A minibinder for the Y-box domain of phospholipase C delta-3

A phenylalanine stands out on a loop at one edge of this binding site, which also includes a leucine-rich patch and a neighboring arginine. The target is the PI-PLC Y-box domain of human 1-phosphatidylinositol 4,5-bisphosphate phosphodiesterase delta-3, and the binder is a 94-residue miniprotein.

Target sequence: LSALAVYCHATRLRTLHPAPNAPQPCQVSSLSERKAKKLIREAGNSFVRHNARQLTRVYPLGLRMNSANYSPQEMWNSGCQLVALNFQTPGYEMDLNAGRFLVNGQCGYVLKPACLR

Starting binder sequence: ERFRSAEEILRALRLLREASPEEIENSQFQMQKYDKERGIQATIVLMRLPGEPDYYVAAIEVRRPGKPDELVAVELKEEDVVEFVREFLEKYAR

All structures and binding outcomes here are computed predictions, and none comes from an experiment. Each mutant is made from the best design so far and compared with it.

1. The predicted effect of L16Q with Q41W on binding is favorable. Binder Q41, on strand 2, hydrogen-bonds to the backbone of target L85 and F87. Tryptophan gives up those bonds but stays against F87 and reaches target M94, nonpolar partners that plausibly suit its broad ring. On helix 1, binder residue 16 moves from target Y109 to V110 as the binder resettles, so either replacement could be responsible. Both are carried forward.

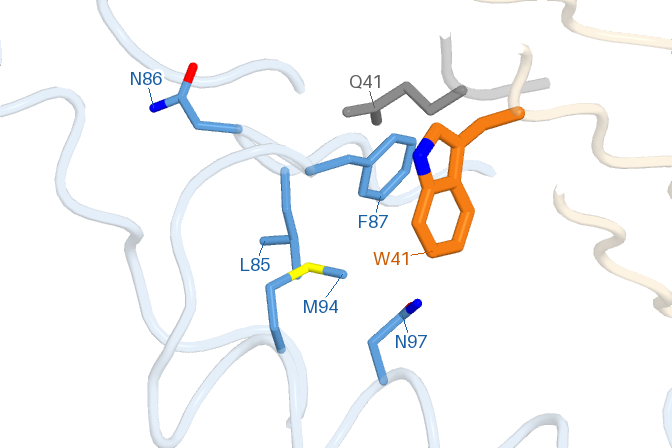
Binder Q41W beside target L85, F87 and M94, with the old side chain gray, the new one orange and target residues blue. In every panel, a dashed line is a polar contact in that particular model; the text follows the consensus of the predictions, so the two can differ.

2. With W41Q and P68E adopted, the binder is predicted to hold the target more loosely, though with some doubt. Glutamine recovers its bonds to the target backbone but loses target M94. Binder loop position 68 has no lasting contact in either form, making the lost ring the likelier cause. Neither replacement is kept.

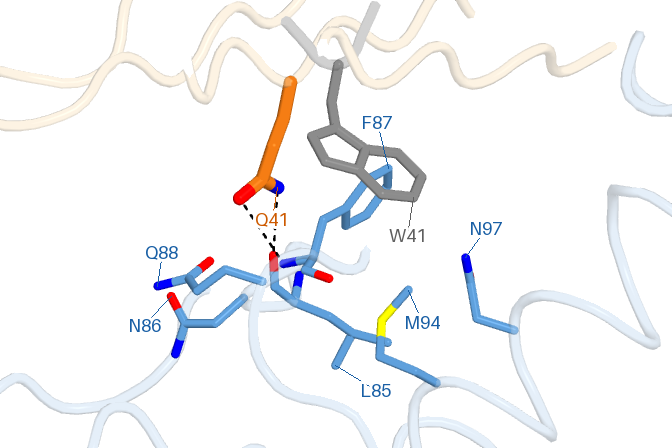
Binder W41Q beside target L85, F87 and M94.

3. Swapping in K33R and W41Q leaves a slightly weaker predicted binder. On strand 1, binder K33 hydrogen-bonds to the backbone of target Q106, whereas arginine here only grazes target F87. Binder position 41 again trades target M94 for backbone bonds. Either loss could explain the small decline, and the mutant is set aside.

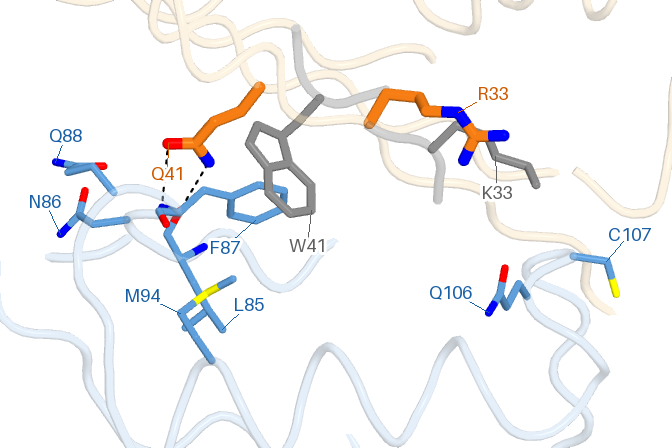
Binder W41Q and K33R with target F87, M94 and Q106.

4. For M47R with P65I, the computed effect on binding is slightly unfavorable. Binder M47, on strand 2, lies along target A52 through L55. Arginine keeps much of that packing and bonds to the backbone of target N51 and A52, but its charge may be unwelcome beside target R53. In a binder loop, I65 reaches target Q88, where proline has no regular partner. The pair is dropped.

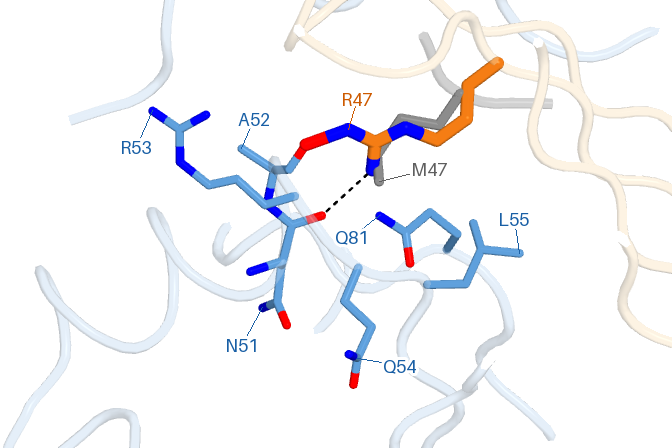
Binder M47R against target N51 through L55.

5. Once L13T and A73V are in place, the binder is expected to bind about as before. Binder helix residue 13 moves from target V110 to C107. On strand 4, binder A73 shares a backbone hydrogen bond with target C26, while valine instead rests against target C26 and V28. The gains and losses may cancel, and the best design so far stands.

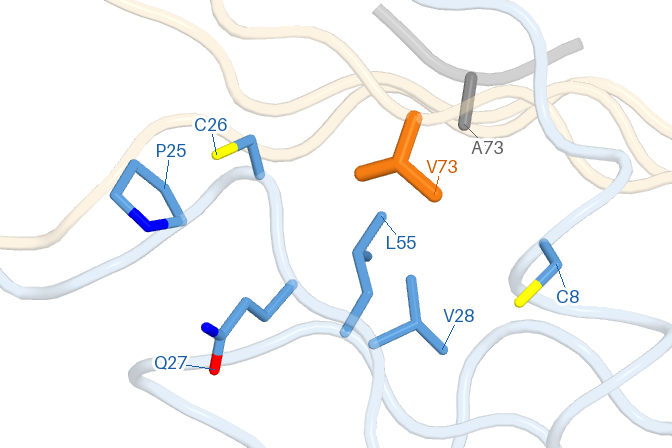
Binder A73V near target C26 and V28.

6. Introducing E52Y and V57F gives a roughly equal binder in the prediction. Tyrosine brings binder loop position 52 into contact with target P25. On strand 3, binder F57 also reaches P25 and retains target C26, but loses valine's contact with target L55. The rings seem to redistribute packing without improving it, and neither is retained.

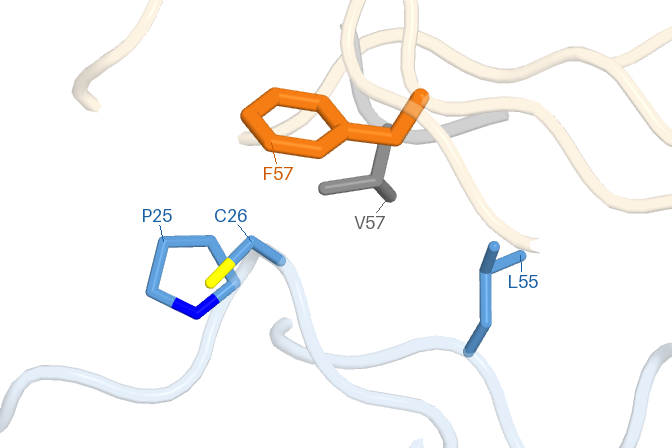
Binder V57F with target P25, C26 and L55.

7. The modelled effect of E23D with K33R is slightly favorable. Binder R33 now preserves lysine's hydrogen bond to the backbone of target Q106 and also lies against that residue. The shorter aspartate at binder loop position 23 loses a salt bridge to target K112. The added packing may help, but arginine sits differently in mutant 3, so any benefit seems to depend on context. Both replacements join L16Q and Q41W in the best design so far.

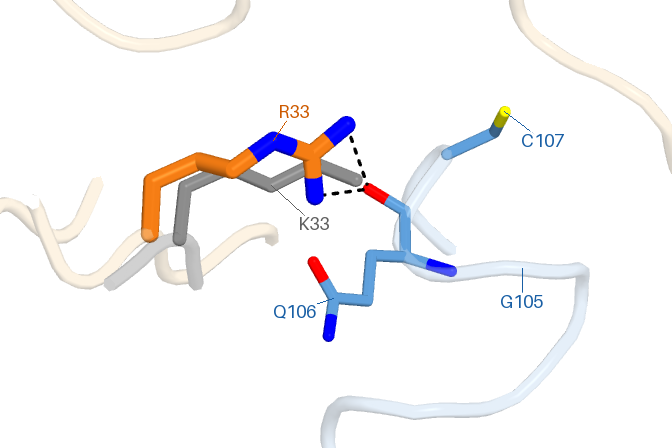
Binder K33R beside target G105, Q106 and C107.

8. With Q28S and M47R, the binder is predicted to bind more loosely. Binder Q28, on strand 1, rests against target L111 and pairs with its backbone, while the smaller serine merely brushes target Q81. Binder R47 again finds backbone partners but brings positive charge close to target R53. Binder Q30 also loses its backbone bond to target Y109, suggesting that strand 1 is less well anchored. Neither replacement goes forward.

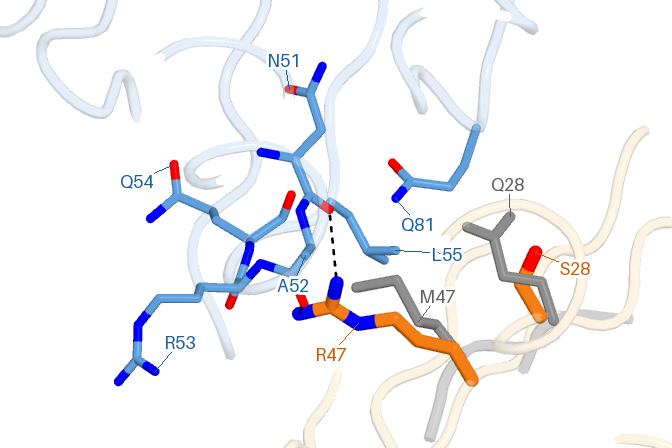
Binder M47R and Q28S near target N51 through L55 and Q81, with the old binder overlaid on the new pose.

9. Swapping in W41Q and E75K makes for a weaker predicted binder. Tryptophan's packing against target F87 and M94 dwindles to a glancing touch on F87. Binder K75, on strand 4, gains a backbone hydrogen bond with target Q24, which needs no particular side chain and apparently does not compensate. The best design so far is unchanged.

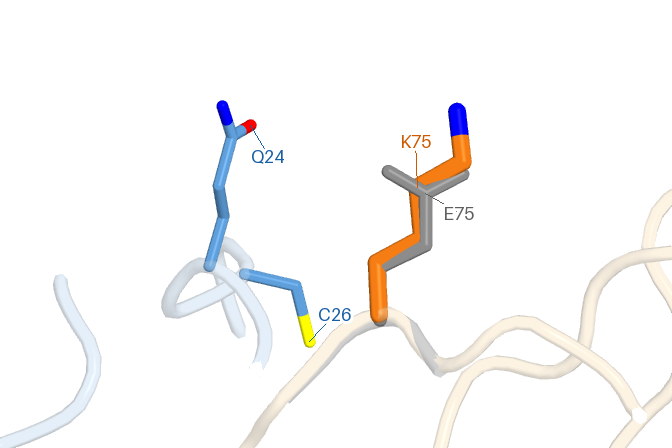
Binder E75K near target Q24 and C26, with the old binder overlaid on the new pose.

10. The predicted effect of F29V with E70W is strongly unfavorable. Binder F29, on strand 1, lays its ring over target G108 and Y109, whereas the smaller valine meets target L111. On strand 4, binder W70 reaches target V6 and C8, where glutamate has no stable contact. Binder Q28 and Q30 lose backbone bonds to the target, so the missing ring, the added bulk or both may displace strand 1. The mutant is discarded.

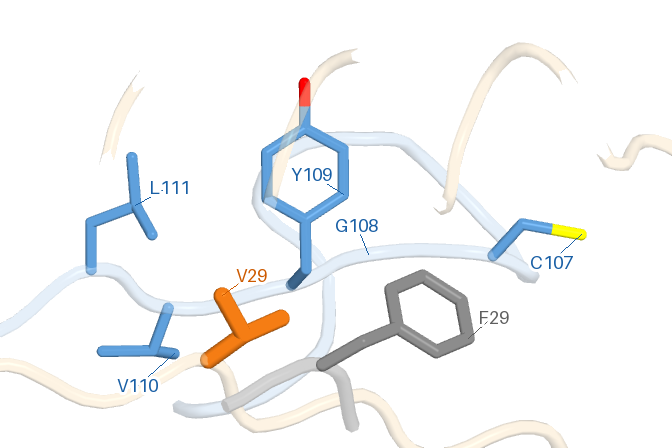
Binder F29V alongside target G108, Y109 and L111.

11. Once N26F and L49N are adopted, modelled binding is looser. Binder N26 hydrogen-bonds to the backbone of target A52, which a phenylalanine side chain cannot do, and the ring settles on target Y109 instead. In another binder loop, position 49 loses its faint contact with target R53. The accompanying shift breaks the backbone bond between binder Q28 and target L111, which may add to the cost. Both replacements are left behind.

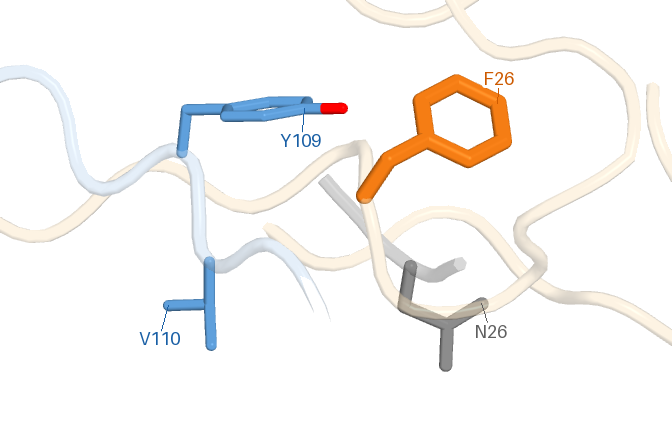
Binder N26F near target Y109 and V110, with the old binder overlaid on the new pose.

12. Introducing S27F and E61W leaves a far weaker predicted binder. Beforehand, binder loop residue S27 only skims target L111, while binder E61, on strand 3, forms a salt bridge with target R57. The mutant cannot be placed reliably on the target, so its contacts are unknown. Exchanging a charge partner for a bulky neutral ring is a plausible cause, although S27F may contribute. Neither is kept.

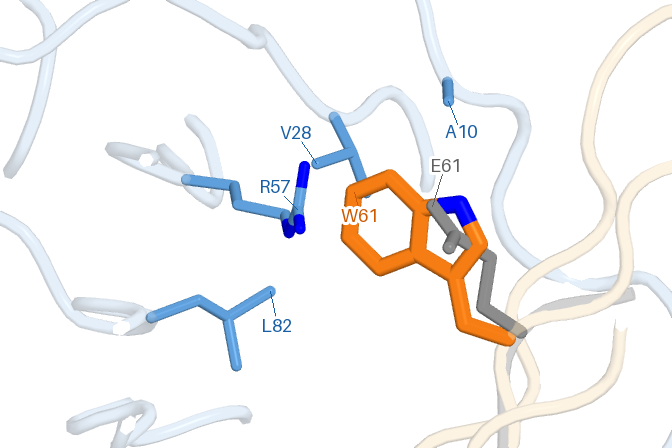
Binder E61W with target V28, R57 and L82, with the old binder overlaid on the new pose.

13. For M31F with M47R, the expected effect on binding is unfavorable. On strand 1, binder M31 covers target C107 and G108, while phenylalanine covers target Q106 and C107. Binder R47 bonds to the target backbone but retains only target L55 from methionine's packing partners. Every mutant carrying M47R fares worse, suggesting that a neutral chain suits this spot, though the replacement is never tested alone. This pair is also dropped.

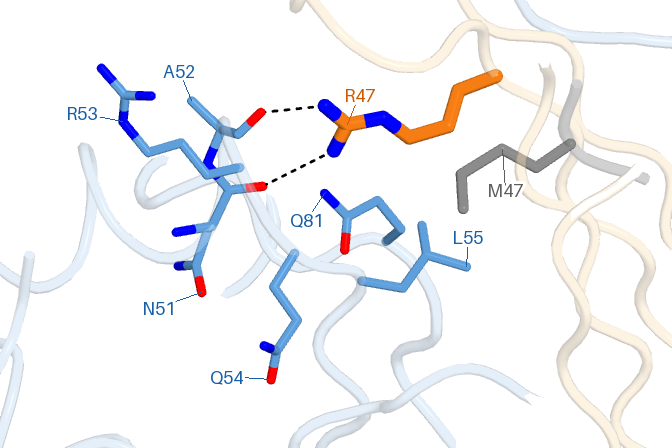
Binder M47R beside target N51, A52 and L55.

14. With W41Q and P65I adopted, the binder is predicted to bind slightly more tightly. Binder Q41 loses target M94 but stays against target F87, and binder I65 now touches target F87 and Q88. Binder Y34 also comes to rest on F87. In mutant 4, with W41 present, isoleucine reaches only Q88, so W41 and I65 may be alternative ways of giving F87 a nonpolar neighbor. Both replacements are carried forward.

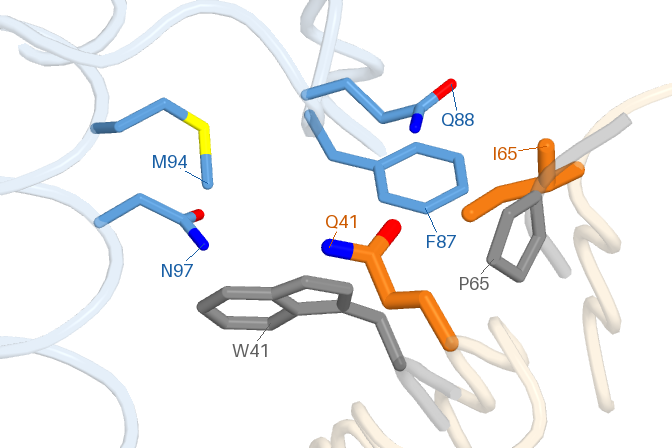
Binder W41Q and P65I around target F87, Q88 and M94.

Mutant 14 is the best design overall. It differs from the start by L16Q, E23D, K33R and P65I, and is predicted to bind far better, with a confidently modelled interface.

Final binder sequence: ERFRSAEEILRALRLQREASPEDIENSQFQMQRYDKERGIQATIVLMRLPGEPDYYVAAIEVRRIGKPDELVAVELKEEDVVEFVREFLEKYAR

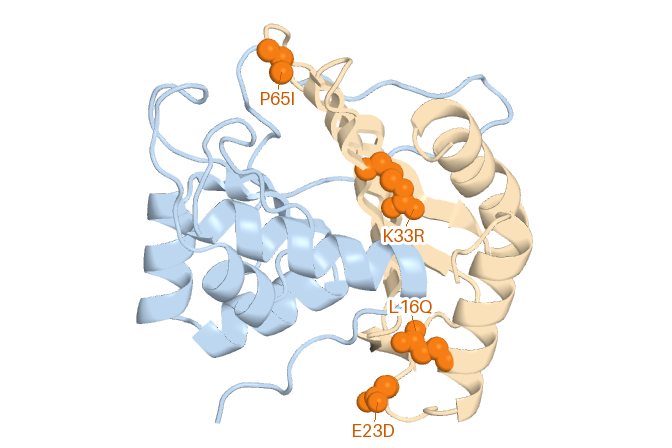
The whole final complex, with the target pale blue, the binder pale orange and side chains that differ from the start as orange spheres.

The predictions favor a binder whose strands match the target's chemistry patch by patch. At the center, uncharged binder T43, V45, M47 and V57 cover the surface around target L55 and L82. Acidic binder E61 and D69 pair with target R57, while binder Q30 and Q32 offer hydrogen bonds to target R100 and N97. Binder positions 73 and 75 use their backbones to hold target C26 and Q24. Target F87 appears to want nonpolar company, either from tryptophan at binder position 41 or, slightly better, from binder I65 alongside Q41 and Y34.

The cautions are inferences, because every replacement comes paired with another. The predictions favor keeping the ring at binder position 29, the acid at 61 and the amides at 26 and 28. They weigh against arginine at binder position 47, against removing W41 without other cover for target F87, and against mutants that put large aromatic side chains at binder positions 26, 27, 31, 61 or 70.